Side-Chain Substitutions in a Minibinder for a Winged Helix-Turn-Helix Regulator

The target is a winged helix-turn-helix transcriptional regulator from Sphingobacterium alkalisoli.

Target sequence: MALYLTRSKTSTIIKEGDKEGNSFSINQQAILKAITVNPRITLPELSAIVGINESNIQKNVKKLRDVGKISRVGPARGGYWKIID

Starting binder sequence: DEAREMFDEMKRKAKRMIERLDPEFREILRFLLRKAEAILEDNPEEALRAIKTVMKMIEKLLEEEEQ

The two are predicted to dock like this:
């Protein structure tokens, strides 16, 4: 019965990150999902979606990069983000 | 007030548009929409910017599916 989750409360927002075995923050989850939709997304666009300034976006992107969750493919200008599983 | 009403209007439109996406994108865009709404109470201007950006992403995806 552990497979059956009956706690249908509104905290499902965080649940989508659980299954990957890492405790990604909601902001980091939003970054990953935005990259999935638009691999060429810019830092200003991420800042707008996530609702934090660009400096904090850069910190979160760096953390995701450092743990090996995303990588930069191609040059700083004209490249794209790749999600690594 | 007025910011809440603007957000709710955009949210209704976004929800209709999300249903037109391929299933794999629907859950992603619903997540991003919920994230934008969570900002609304504390920072309405940021919430409006967030949902506008989400709307642009949805529109771009729909254009690509049309082609």

Every structure and binding outcome described here is a computational prediction, not a measurement.

Variant 1. With R to F at position 49 in the binder's third helix, the target is predicted to be engaged less well than by the starting design, which remains the baseline. Binder R49 only grazes target A48, whereas the phenylalanine rests against it, and binder L32 gains a contact with target K33. These added contacts do not explain the decline.

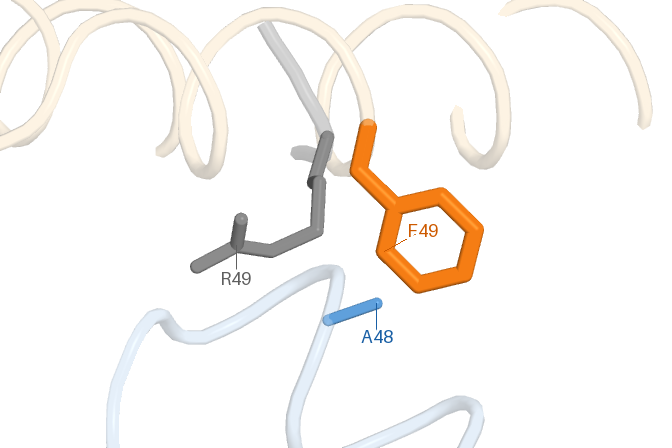
R to F at position 49, with the old side chain in gray, the new one in orange and target A48 in blue. These views use one predicted model apiece and draw its polar contacts as dashes; a bond that most other predictions lack is treated as absent in the text.

Variant 2. F to D at position 31, in the second helix, is expected to impair binding. The ring of binder F31 lies against target Q29, A30 and K33, and aspartate trades that packing for a salt bridge to K33. Binder L32 also loses target A30, while binder K35 loses its packing against target I26 and its hydrogen bond to target N27. A charge pair apparently cannot replace a broad nonpolar face, and F31 stays.

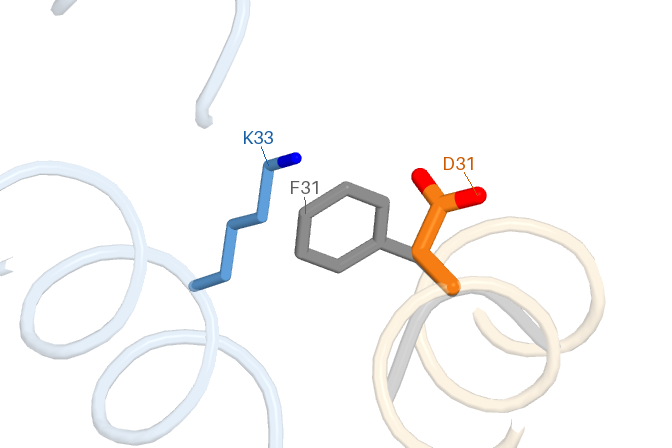
F to D at position 31 beside target K33, with the old binder laid onto the new pose.

Variant 3. Checked in silico, F to Q at position 31 looks like a step down. Glutamine forms a hydrogen bond to target K33 but gives up the ring's packing. Binder I28, L32 and K35 lose their contacts with target T36, A30 and I26, respectively. Since glutamine is neutral, the loss of the ring is a likelier common cause of these two results than charge. The baseline is unchanged.

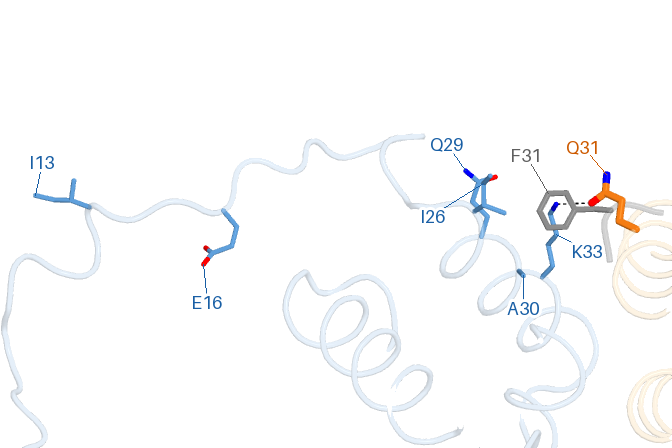
F to Q at position 31, with target I26, Q29, A30 and K33.

Variant 4. For F to R at position 31, predicted binding moves sharply downward. The variant cannot be placed on the target with confidence, so its contacts are unknown. Arginine removes the ring that covers target Q29, A30 and K33, and its positive charge may also be repelled by K33. The substitution is discarded.

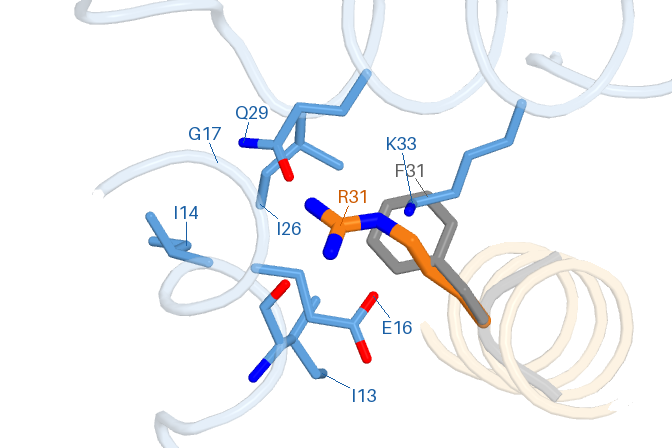
F to R at position 31, laid onto the earlier design's pose near target I26, Q29 and K33.

Variant 5. Relative to the baseline, V to T at position 54 in the third helix is predicted to bind better. Binder V54 has no consistent contact with the target, and threonine just brushes target I49. Threonine keeps valine's branched shape while exchanging a methyl group for a hydroxyl, but so light a contact does not account for the gain. T54 joins the baseline.

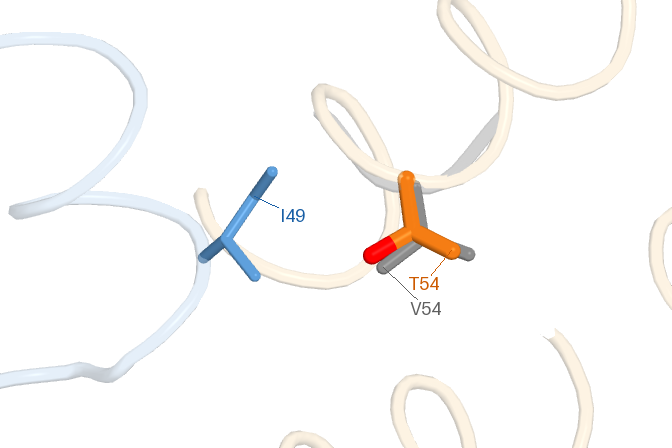
V to T at position 54 beside target I49, with the old binder laid onto the new pose.

Variant 6. With L to V at position 32 and L to Q at position 61, modelled engagement of the target is far poorer. In the baseline, binder L32 on the second helix meets target A30 and I49, and binder L61 on the third meets target V37. The variant yields no reliable complex. Valine shortens one nonpolar side chain and glutamine makes the other polar, so either could weaken the packing, but their effects cannot be separated. Both leucines stay.

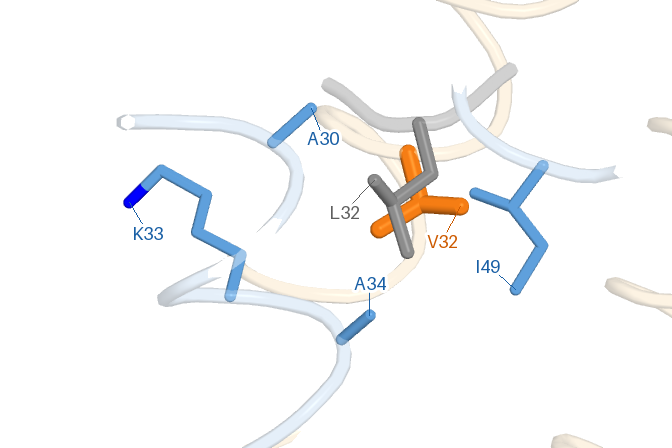
L to V at position 32, with target A30, K33, A34 and I49.

Variant 7. E to R at position 65 is expected to make little difference to binding. This site lies near the end of the third helix, where neither side chain holds a steady contact with the target. That probably explains why even a reversal of charge is tolerated. The baseline keeps E65.

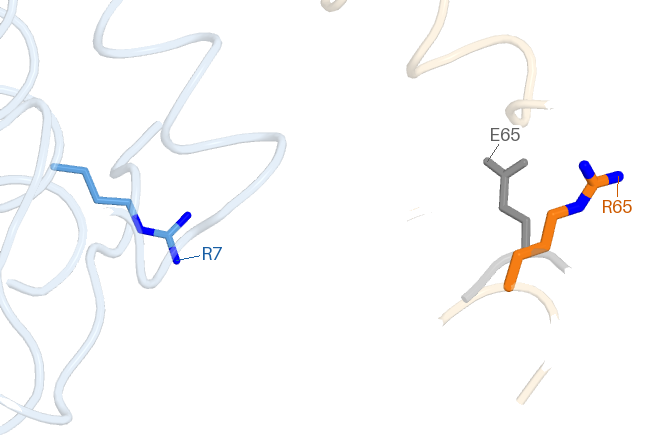
E to R at position 65, with target R7.

Variant 8. Assessed by computation, A to E at position 50 looks like a severe downgrade. Binder A50, in the third helix, sets its methyl group against target I49, while the glutamate variant has no dependable placement. A longer, charged side chain plausibly lacks room here, and shielding it from water against an isoleucine would be costly. A50 is retained.

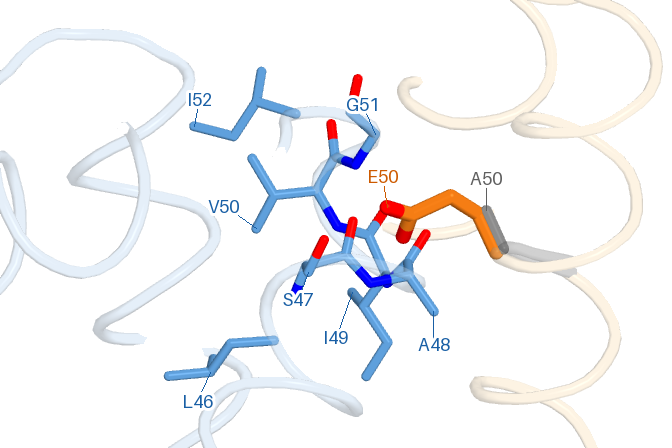
A to E at position 50, laid onto the earlier design's pose near target A48, I49, V50 and G51.

Variant 9. For E to R at position 24, in the second helix, predicted binding stays about level. Neither residue makes a lasting contact with the target. Elsewhere, binder L29 gains a contact with target V37 and binder F31 loses one with target Q29, with no evident net effect. The baseline remains as it is.

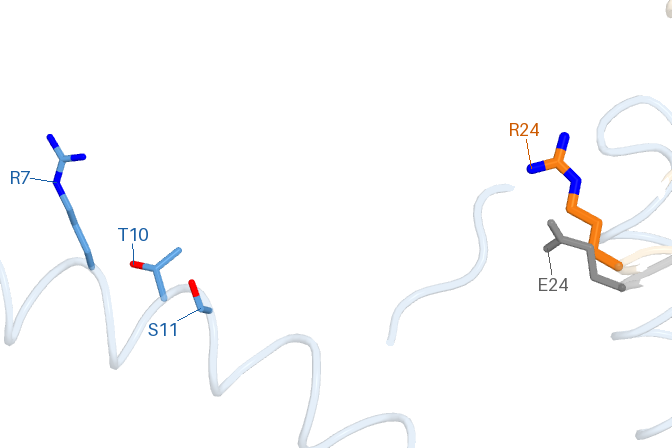
E to R at position 24, with target R7, T10 and S11.

Variant 10. Compared with the baseline, M to R at position 57 is predicted to bind far worse. Binder M57 reaches from the third helix to target A34, V37 and I49, a nonpolar patch well suited to a flexible, uncharged side chain. With arginine, no convincing bound arrangement emerges. The likely difficulty is that these residues offer nothing to balance a buried charge. M57 stays.

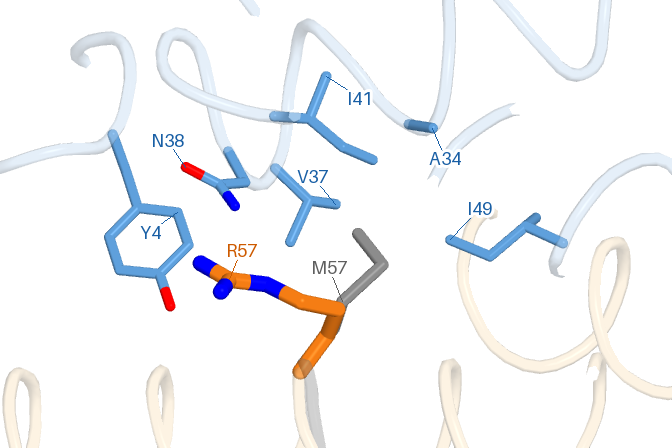
M to R at position 57, laid onto the earlier design's pose near target A34, V37 and I49.

Variant 11. With F to W at position 31, the target is predicted to be engaged better than by the baseline. Tryptophan covers the same target residues as phenylalanine: Q29, A30 and K33. Binder F25 and L29 now both reach target V37, although binder K35 no longer packs against target N27, nor binder M57 against target A34. The larger ring may offer more surface to the nonpolar stem of target K33, and the added packing around V37 may also help. W31 enters the baseline alongside T54.

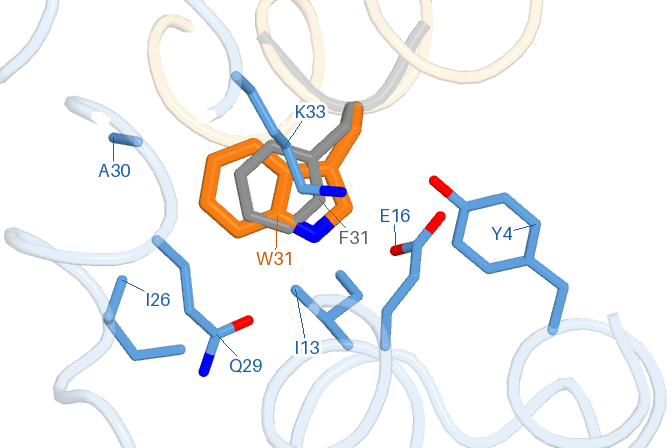
F to W at position 31 near target Q29, A30 and K33, with the old binder laid onto the new pose.

Variant 12. K to R at position 56 is expected to leave binding much as it is. The substitution preserves the positive charge at this third-helix site, and neither side chain consistently reaches the target, so there seems little to gain or lose. K56 is kept.

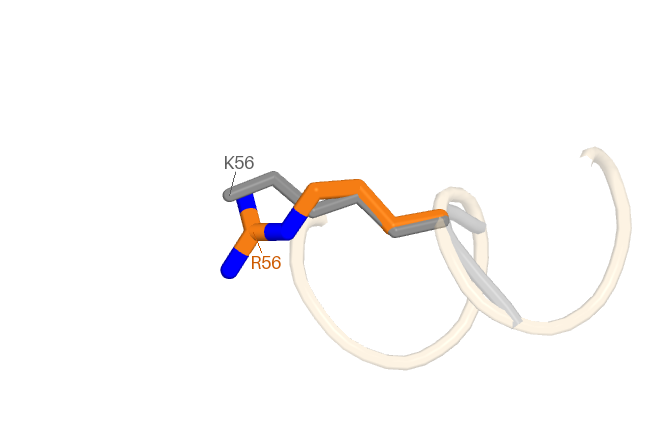
K to R at position 56, with no target residue close enough to be drawn.

Variant 13. Examined in silico, E to R at position 59 looks like an even exchange. Both glutamate and arginine lack a steady partner on the target. As at binder position 65 on the same helix, charge appears to matter little without a contact. The substitution is not carried forward.

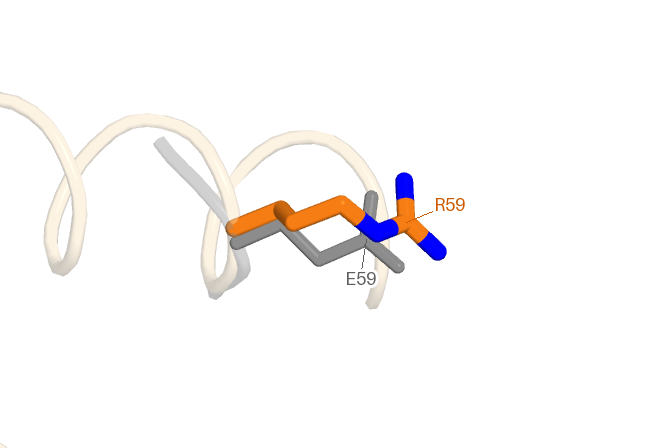
E to R at position 59, with no target residue near enough to show.

Variant 14. For W to N at position 31, predicted binding falls steeply. The ring spanning target Q29, A30 and K33 gives way to a small polar amide, and the binder's location becomes uncertain. Together with the aspartate, glutamine and arginine variants, this suggests that the site needs a broad aromatic surface, which polar side chains do not supply whatever their charge. W31 stays.

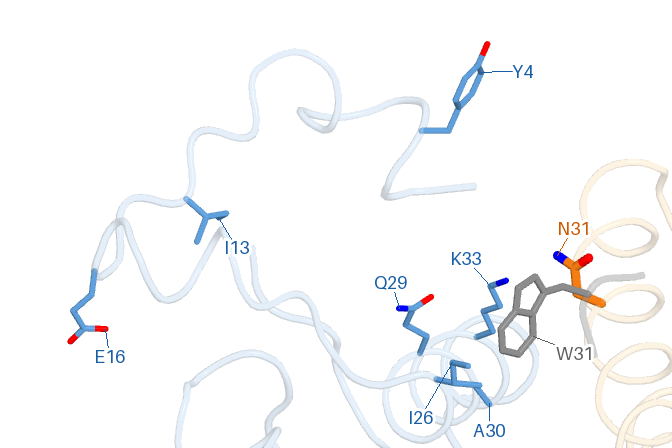
W to N at position 31, with target I26, Q29, A30 and K33.

Variant 15. Relative to the baseline, E to R at position 24 combined with E to A at position 46 is predicted to bind better. Binder position 24 still has no stable contact. In the third helix, binder E46 lightly touches target A48 and G51, and alanine keeps only the touch on A48. The neutral result of variant 9 points toward position 46, where removing a charge from the rim of the interface may help. However, that test uses an earlier baseline, and A46 is not tested alone. Both substitutions are carried forward.

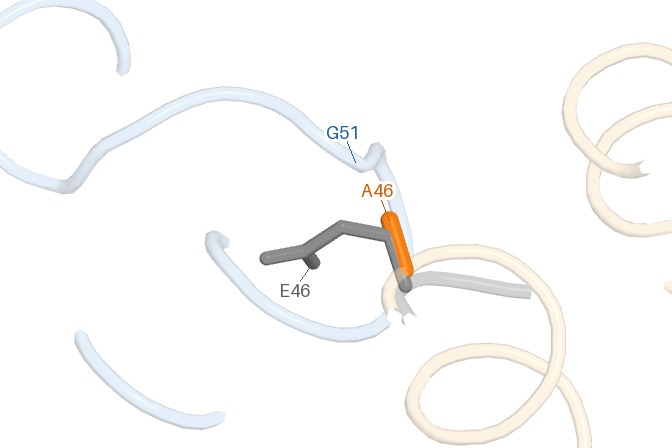
E to A at position 46, with target G51.

Variant 16. With A to V at position 50, computed engagement of the target is far worse. Valine still lies against target I49, as alanine does, but binder K35 loses its packing against target V50 and binder T53 loses target E45. Since nonpolar valine and charged glutamate both fare badly, size is the likely shared problem: extra bulk may push the two surfaces apart. The baseline keeps A50.

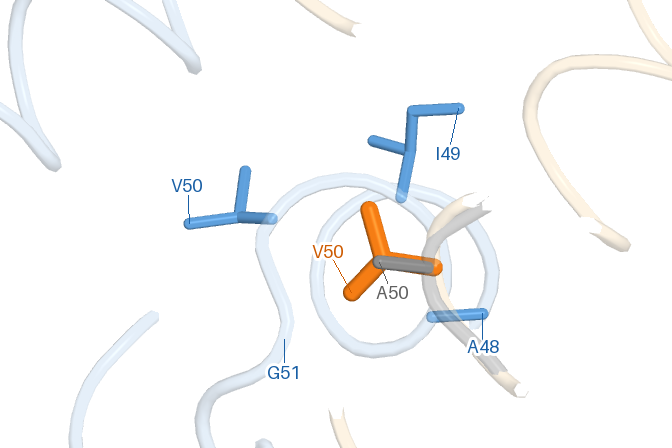
A to V at position 50 near target A48, I49, V50 and G51, with the old binder laid onto the new pose.

Variant 17. E to D at position 27, in the second helix, is expected to have little effect on binding. The side chain shortens but keeps its charge, and neither form holds on to the target. Binder K35 loses its packing against target V50 here too, which suggests that this loss alone does not explain variant 16. E27 is retained.

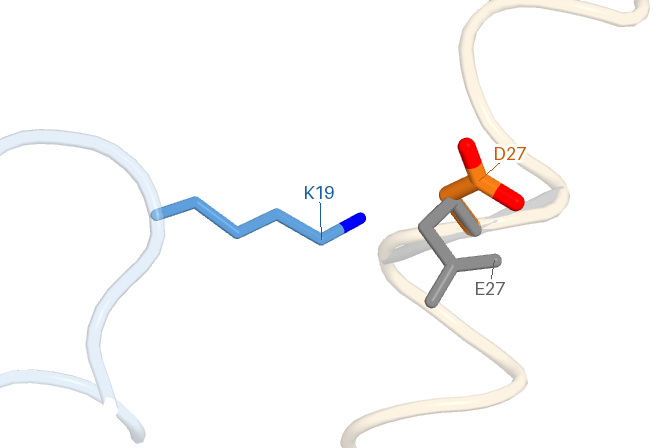
E to D at position 27 with target K19, the old binder laid onto the new pose.

The best design overall is variant 15, which is predicted to bind far better than the starting design and has a confidently modelled interface. It carries E to R at position 24, F to W at position 31, E to A at position 46 and V to T at position 54.

Final binder sequence: DEAREMFDEMKRKAKRMIERLDPRFREILRWLLRKAEAILEDNPEAALRAIKTTMKMIEKLLEEEEQ

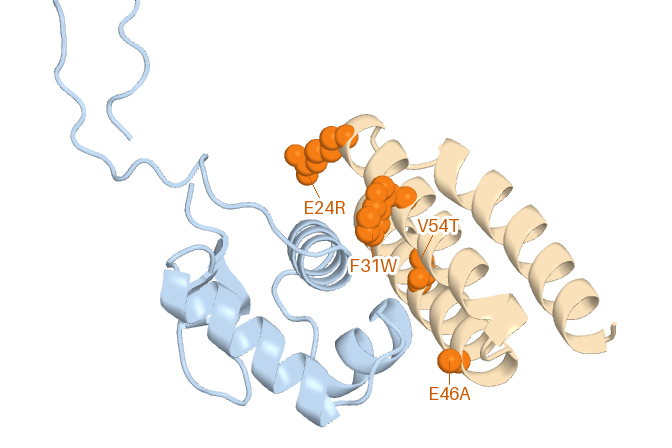
The final complex, with the target in pale blue, the binder in pale orange and the side chains that differ from the start as orange spheres.

The predictions favor a largely nonpolar face built from the binder's second and third helices. On the second helix, they favor an aromatic residue at position 31, with tryptophan the best of those tried, lying against target I26, Q29, A30 and K33. Binder F25, I28 and L29 gather around target V37, and binder L32 meets target A30. Binder K35 adds hydrogen bonds to target N27 and the backbone of target V50, though its importance is not tested by substitution.

On the third helix, the predictions favor a small alanine at position 50 against target I49, and a nonpolar methionine at position 57 against target V37 and I49. Binder T53 rests on target E45, A48 and I49, and binder L61 on target V37. At the margins, the binder does better with threonine at position 54 and probably with alanine at position 46.

The changes to avoid in the binder are polar or charged residues at position 31, added bulk at 50, arginine at 57, and shortening L32 while making L61 polar. Single substitutions at positions 24, 27, 56, 59 and 65, which have no steady contact with the target, leave predicted binding about the same.